# Shaping a helical minibinder against the chaperone SpaK

The target was SpaK, a type III secretion system chaperone from Pararobbsia. The sequence used may represent one domain of the protein.

Target sequence: MHVDVVALLEEGLRMVGRESLISPGLEAHSTIALDFNDSASIMIDQIDGDIWFSATLEITDERWESAALAILECVSEQSEYIASRAPSIFKRPGLVDLYALVSENFLGDAEAFLSALEGFQARVHQLFEVIA

The site had a helical edge, running from W64 to S76, beside a strand surface bearing D45, I47, W52, I89, F90 and Y99. A loop containing Q78, S84 and R85 connected the two regions.

Starting binder, 86 residues: MSREEREARALARFIKALKRLKELIKEGKSWREILKALLEDAKDEFDIAGLAGLLRIAKEGLVDPDDDEIDEELIENFKRDFRRAQ

Here is the predicted structure of the unmutated complex.
Amino acid sequence: MHVDVVALLEEGLRMVGRESLISPGLEAHSTIALDFNDSASIMIDQIDGDIWFSATLEITDERWESAALAILECVSEQSEYIASRAPSIFKRPGLVDLYALVSENFLGDAEAFLSALEGFQARVHQLFEVIA
Amino acid sequence: MSREEREARALARFIKALKRLKELIKEGKSWREILKALLEDAKDEFDIAGLAGLLRIAKEGLVDPDDDEIDEELIENFKRDFRRAQ
């Protein structure tokens, strides 16, 4: 199925009055970045027909050592919009990456897509607070 | 080392972690004890990703500790995530 991720995003954000997050000239072939002032930016990518949400958060190695259990508990919580039921987490020096393949069930209309995006943003915010 | 070789090695470690998860469940360990034990064995970012997935299925009760077979969906999810992160 071909998905017009830009159309879904624009329509969804308009439905909830968050149009200010929409950048003029959004293009489906490039990464879409949504900036949340009090949390990490969320990236939306379309790769080989798949729609991915991702985020990258800064974390010191010292903080990782003290918070790894809480971090892993946070990311292991089930999310219906993720095809694998929970986001993937990858720890790198100074960073953690979160990736979520969006379930096709949430790509059928803008309301469903916005619900998935809000769910991912909430998880990223929760993780941001655990890391802080 | 090639992408295929790194994937195969990471998958082998994921499978070992799943087997260890089943052993810890049989021993009656709590989820925090299981997570702590598996985290001690993690070597790289792909082991951390695998562990998060295993913790989720364990918390949902989707792991039969007496079943020696490995769910093909778990393997496919692991491979997909590995390839996305490359």

The binder's helix 2 lay against the helical edge, and its helix 4 covered the strand surface. Helix 3 ran between them, with binder A49 forming a backbone-to-backbone hydrogen bond to target I89. Every structure and binding outcome described here was computed rather than measured. Each candidate was made from the best design so far, the incumbent, and compared with it.

## The central helix and the strand surface

The first candidate combined A49I, K59Q and R80L and was predicted to weaken binding greatly. No reliable pose emerged. The replacements enlarged the side chain beside target I89, changed the lysine that hydrogen-bonded to target S76, and removed an arginine lying against target W52 and L101. Their effects could not be separated.

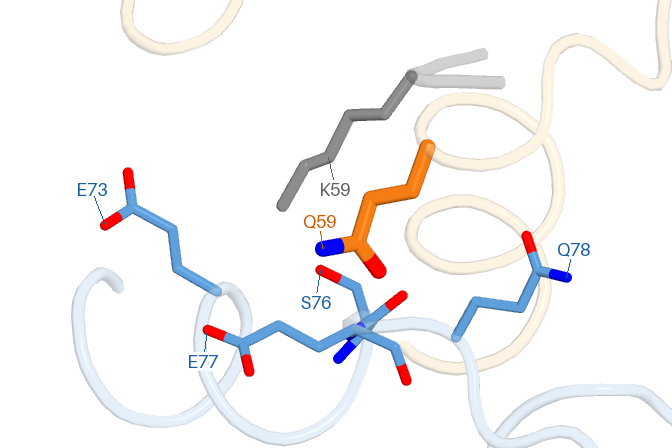
K59Q, overlaid on the earlier pose near target E73, S76, E77 and Q78, with the old side chain gray, the new one orange and target residues blue. The close-ups each come from a single predicted structure, whose polar contacts are dashed; some don't hold up in repeat predictions, and the text doesn't count them.

Pairing A49V with A52P was also predicted to be strongly deleterious, and the binder could not be placed with confidence. Both alanines had faced the target, A49 against F90 and A52 just grazing L72, V75, S76 and I89. Either replacement might have disturbed the seating of helix 3.

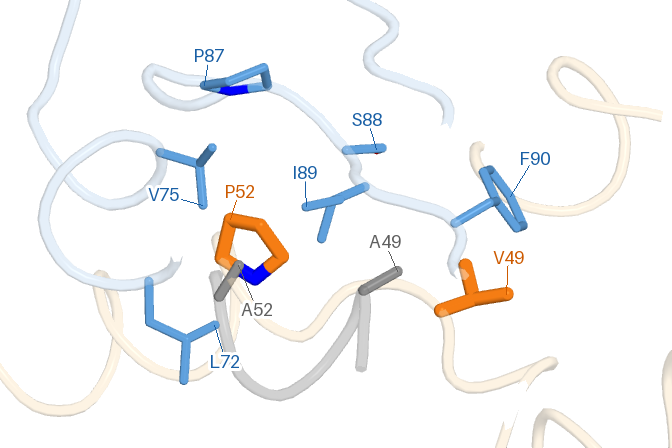
A52P and A49V beside target L72, V75, S88, I89 and F90.

With L51Y and R84A, predicted binding diminished sharply, again without a dependable pose. Binder L51 had only brushed target L72, whereas R84 had formed a salt bridge with target D45 and rested on I47, W52 and Y99. Alanine offered neither that charge nor that reach, although the bulky tyrosine may also have contributed.

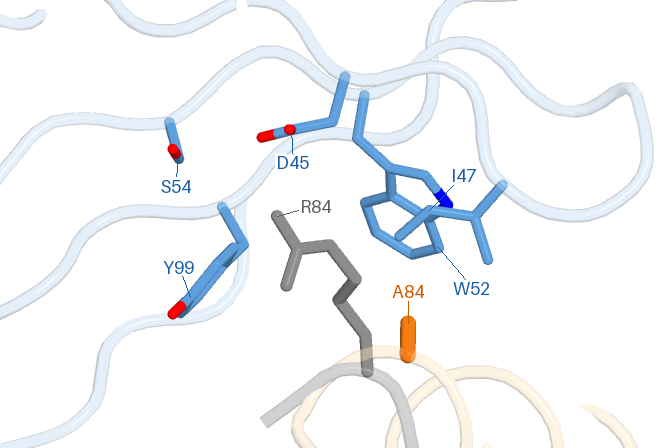
R84A with target D45, I47, W52 and Y99.

R80K and D81V together were predicted to strengthen binding greatly. Binder K80 kept the contact with target W52 and exchanged L101 for a salt bridge to D50. Binder V81 gave up a hydrogen bond to target S88 but laid its nonpolar side chain against both S88 and W52. On helix 3, A52 settled against target V75 and S76. This candidate became the incumbent, carrying both replacements forward.

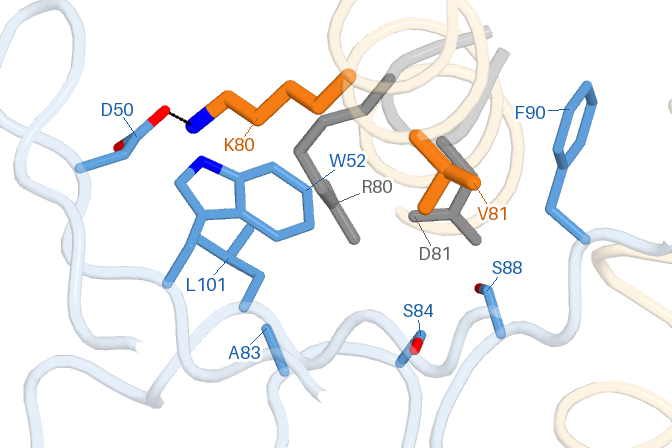
R80K and D81V with target D50, W52, S88 and L101.

The single replacement I48L was predicted to weaken binding severely. Isoleucine had touched target W64 and L72, while leucine reached only W64. Because the two side chains are the same size, the position of the branch probably mattered.

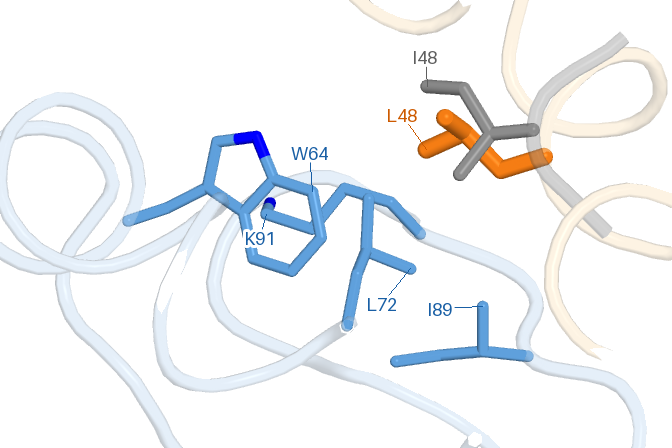
I48L among target W64, L72, I89 and K91.

A candidate bearing K36W and K80H was predicted to be highly deleterious and gave no trustworthy pose. Binder K36 had leaned on target L69, where tryptophan may have been too bulky. Histidine, shorter than lysine and mostly uncharged, was also unlikely to preserve the salt bridge to target D50.

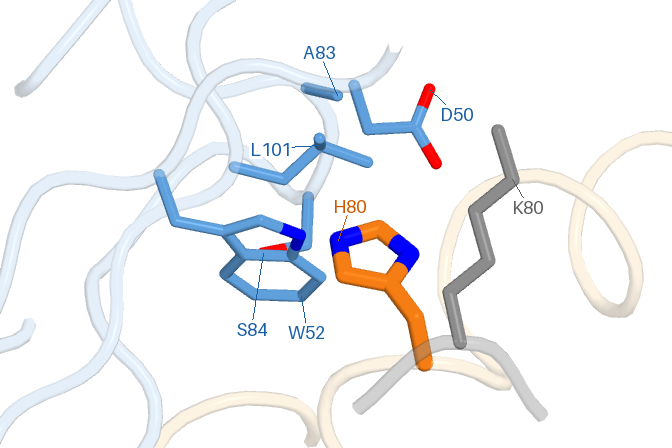
K80H, overlaid on the earlier pose, near target D50, W52 and L101.

E45H with R84I greatly diminished predicted binding. Binder residue 45 moved from target F90 to K91. Isoleucine at 84 retained the contacts with target I47, W52 and Y99 but lost the salt bridge to D45. This suggested that nonpolar contact alone was insufficient there, though the histidine could have shared the blame.

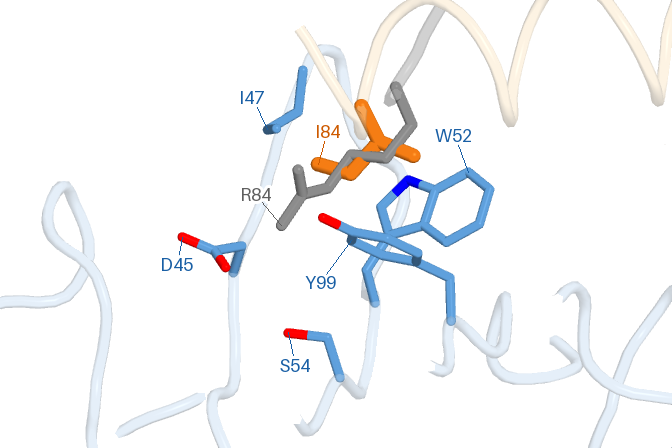
R84I against target D45, I47, W52 and Y99.

On its own, A49V was predicted to weaken binding markedly. The backbone hydrogen bond to target I89 gave way to one with S88, and binder A52 lost its hold on target V75 and S76. A branched side chain apparently kept helix 3 from sitting as it had with alanine.

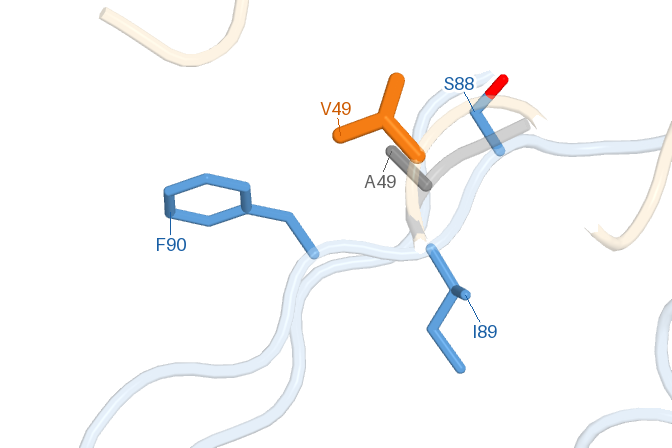
A49V next to target S88, I89 and F90.

The reversion K80R was predicted to diminish binding. Arginine still paired with target D50 but lay against L101 instead of W52, and binder V81 lost its W52 contact too. With charge unchanged, lysine's advantage seemed to lie in the fit around that tryptophan.

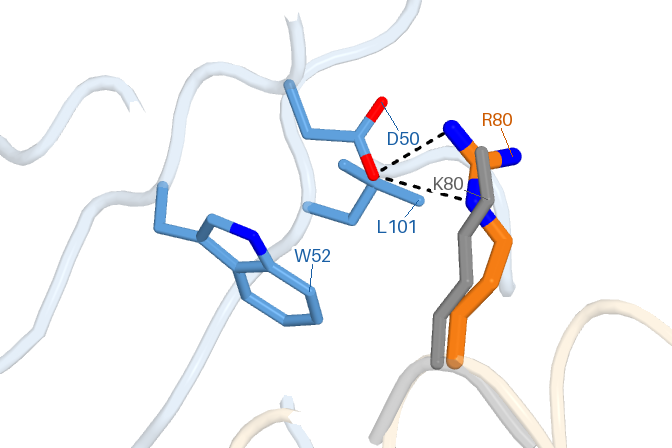
K80R with target D50, W52 and L101.

## The connecting loop and its flanks

Combining L55H and N77I was predicted to be deleterious. Binder I77 made closer contact with target A83 and S84, but H55 lost the leucine's contact with target S76. The pose shifted and the backbone bond to target I89 disappeared, losses that seemingly outweighed the gain at the loop.

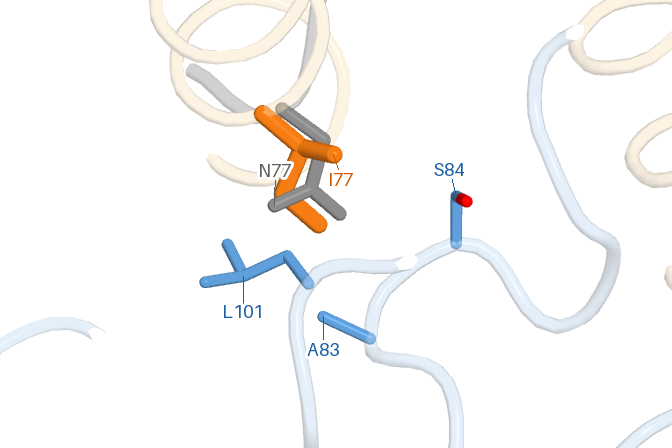
N77I near target A83, S84 and L101.

The triple replacement I48Y, A49K and E60V was predicted to weaken binding substantially. Binder Y48 kept target W64 but lost L72, and V60 exchanged a salt bridge with target R85 for contact with Q78. Binder K49 preserved the backbone bond to target I89, so that bond alone evidently did not secure the interface.

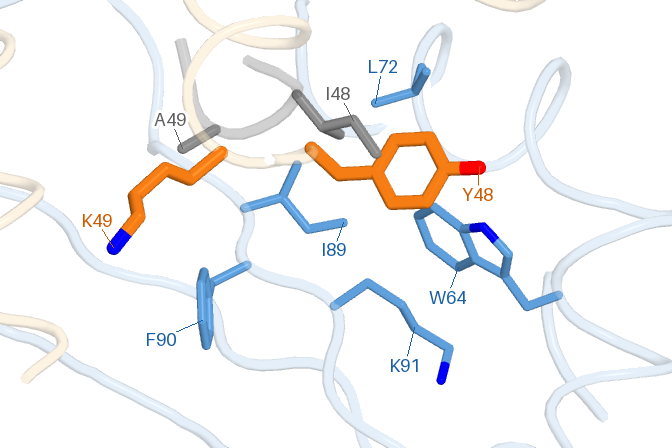
A49K and I48Y beside target W64, L72, I89, F90 and K91.

Predicted binding weakened greatly with the reversion V81D. Aspartate regained its hydrogen bond to target S88 but lost W52, while binder A52 withdrew from target V75 and S76. Other hydrogen bonds returned without compensating. In this background, the packing that accompanied valine appeared to be worth more.

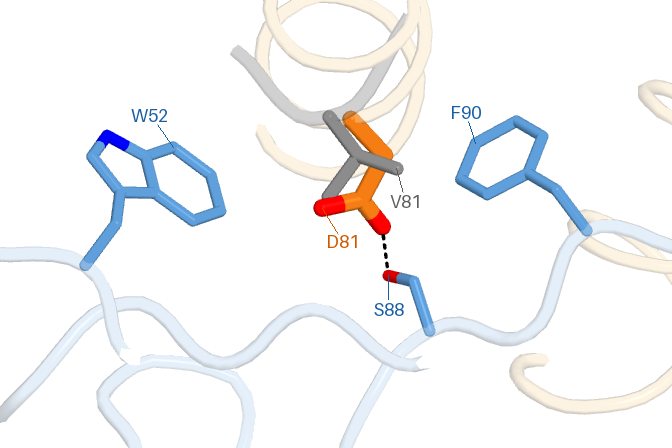
V81D with target W52, S88 and F90.

A49V together with A85P was predicted to diminish binding. Binder V49 touched target F90 but lacked the backbone bond to I89, while residue 85 left target F90 for D45, I47, W52 and Y99. The penalty was smaller than for A49V alone, so proline may have offset part of it.

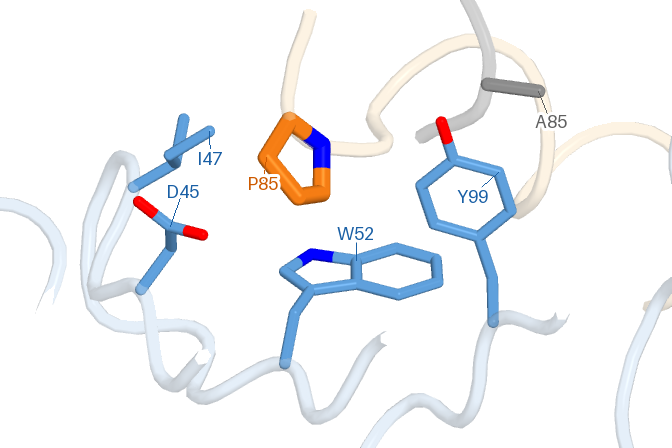
A85P, with the old binder overlaid on the new pose, near target D45, I47, W52 and Y99.

K59D was predicted to be strongly deleterious. The lysine had merely skimmed target S76 and the aspartate made no lasting contact, so local contacts did not explain the size of the effect. Binder E45 and F46 both lost target F90, perhaps because a new negative charge near target E73 and E77 displaced the helix.

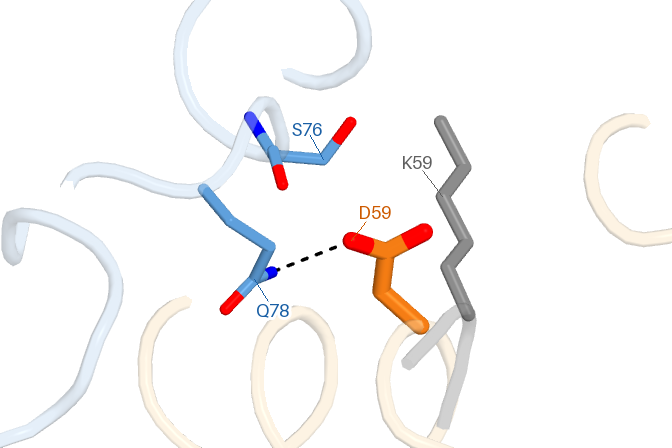
K59D near target S76 and Q78.

## The helical edge and neighboring surfaces

The next candidate carried F46K, A52P and V81D and was predicted to boost binding. Binder K46 relinquished target F90, and D81 lost target W52 but hydrogen-bonded to S84. Where binder A52 had met target V75 and S76, proline also reached L72 and I89. Its ring plausibly filled this largely nonpolar patch, although no candidate tested it alone. All three replacements entered the new incumbent, even though A52P and V81D had each appeared in poorer candidates.

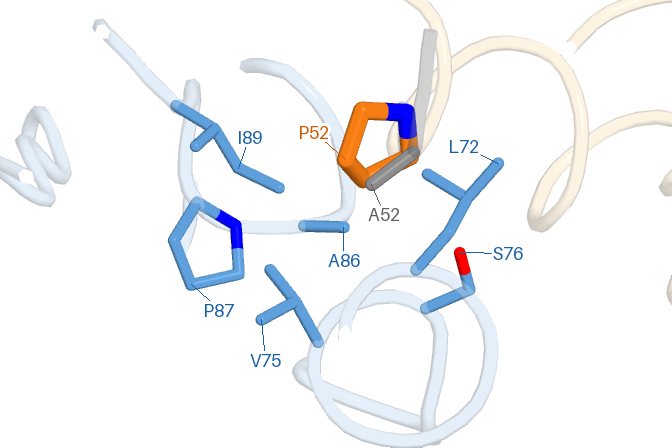
A52P among target L72, V75, S76 and I89.

R56A was predicted to be beneficial. Arginine had hydrogen-bonded to the backbone of target S76 and touched E77, Q78 and R85; alanine kept just the Q78 and R85 contacts. Removing a long, positive side chain beside target R85 may have relieved repulsion or crowding. The incumbent now included A56.

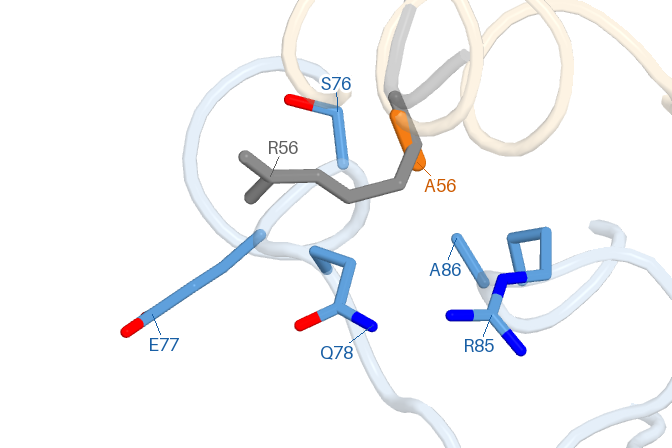
R56A beside target S76, E77, Q78 and R85.

L35I with D81N was predicted to be about neutral, and the incumbent was retained. Binder I35 touched target L69, L72 and E73 just as leucine had. Binder N81 moved its hydrogen bond from target S84 to S88 and added contact with W52, apparently an even exchange.

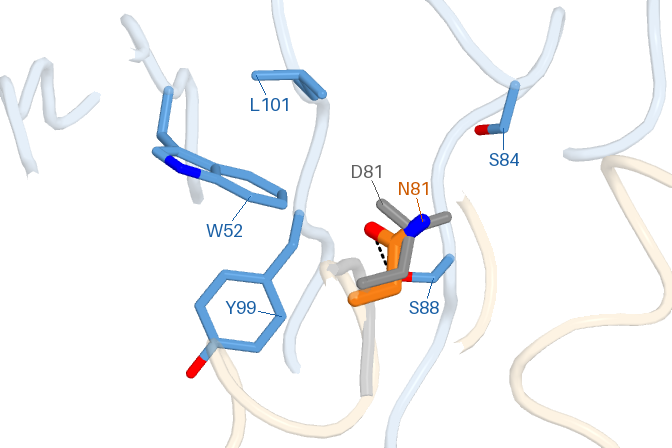
D81N with target W52, S84 and S88.

Introducing A49G, L55A and R84H weakened predicted binding. Binder G49 kept the backbone bond to target I89 but lost F90, and A55 scarcely reached target S76. Binder H84 stayed on target W52 and Y99 while losing I47 and the D45 salt bridge. Each shorter residue surrendered contact, so none could be singled out.

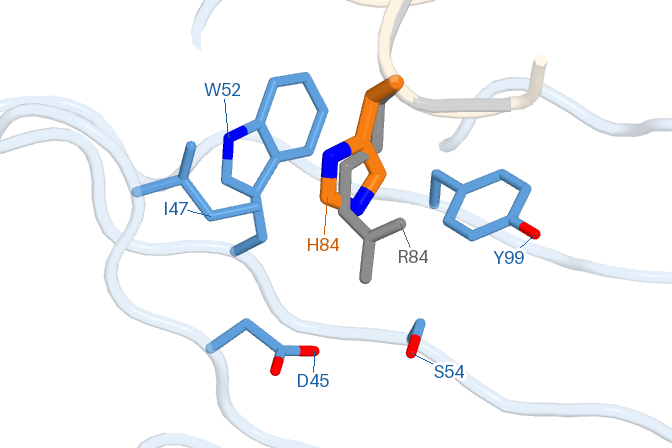
R84H near target D45, I47, W52 and Y99.

## The interface as a whole

The best design was the incumbent established by R56A. It differed from the start by F46K, A52P, R56A and R80K, position 81 having returned to aspartate. Its interface was confidently modelled, and it was predicted to bind far better than the starting design.

Final binder: MSREEREARALARFIKALKRLKELIKEGKSWREILKALLEDAKDEKDIAGLPGLLAIAKEGLVDPDDDEIDEELIENFKKDFRRAQ

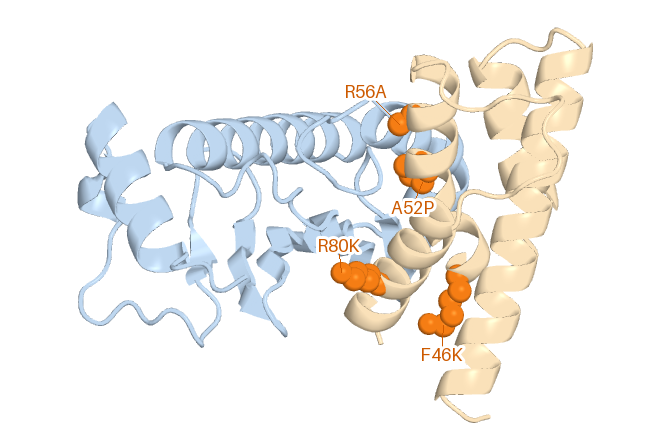
The final complex, with the target pale blue, the binder pale orange and the side chains of F46K, A52P, R56A and R80K as orange spheres.

The predictions favored a closely seated helix 3. Binder I48 lay against target W64, a small A49 allowed the backbone bond to target I89, and a compact P52 met target L72, V75, S76 and I89. Beside target R85, alanine was preferred to arginine at binder position 56, while E60 supplied an opposite charge. On helix 2, nonpolar side chains at 35 and 39 covered target L69 and L72, and binder R32 paired with target E73.

On helix 4, the predictions favored long, positive side chains, K80 and R84, that could lie on target W52 while reaching D50 and D45, respectively. Binder position 81 depended on context: valine was preferred in one background, while aspartate or asparagine served in another. The clearest changes to avoid were leucine at 48, valine at 49 and aspartate at 59, followed by arginine at 80. Replacing R84 was also consistently disfavored, though it was only ever tested alongside other replacements.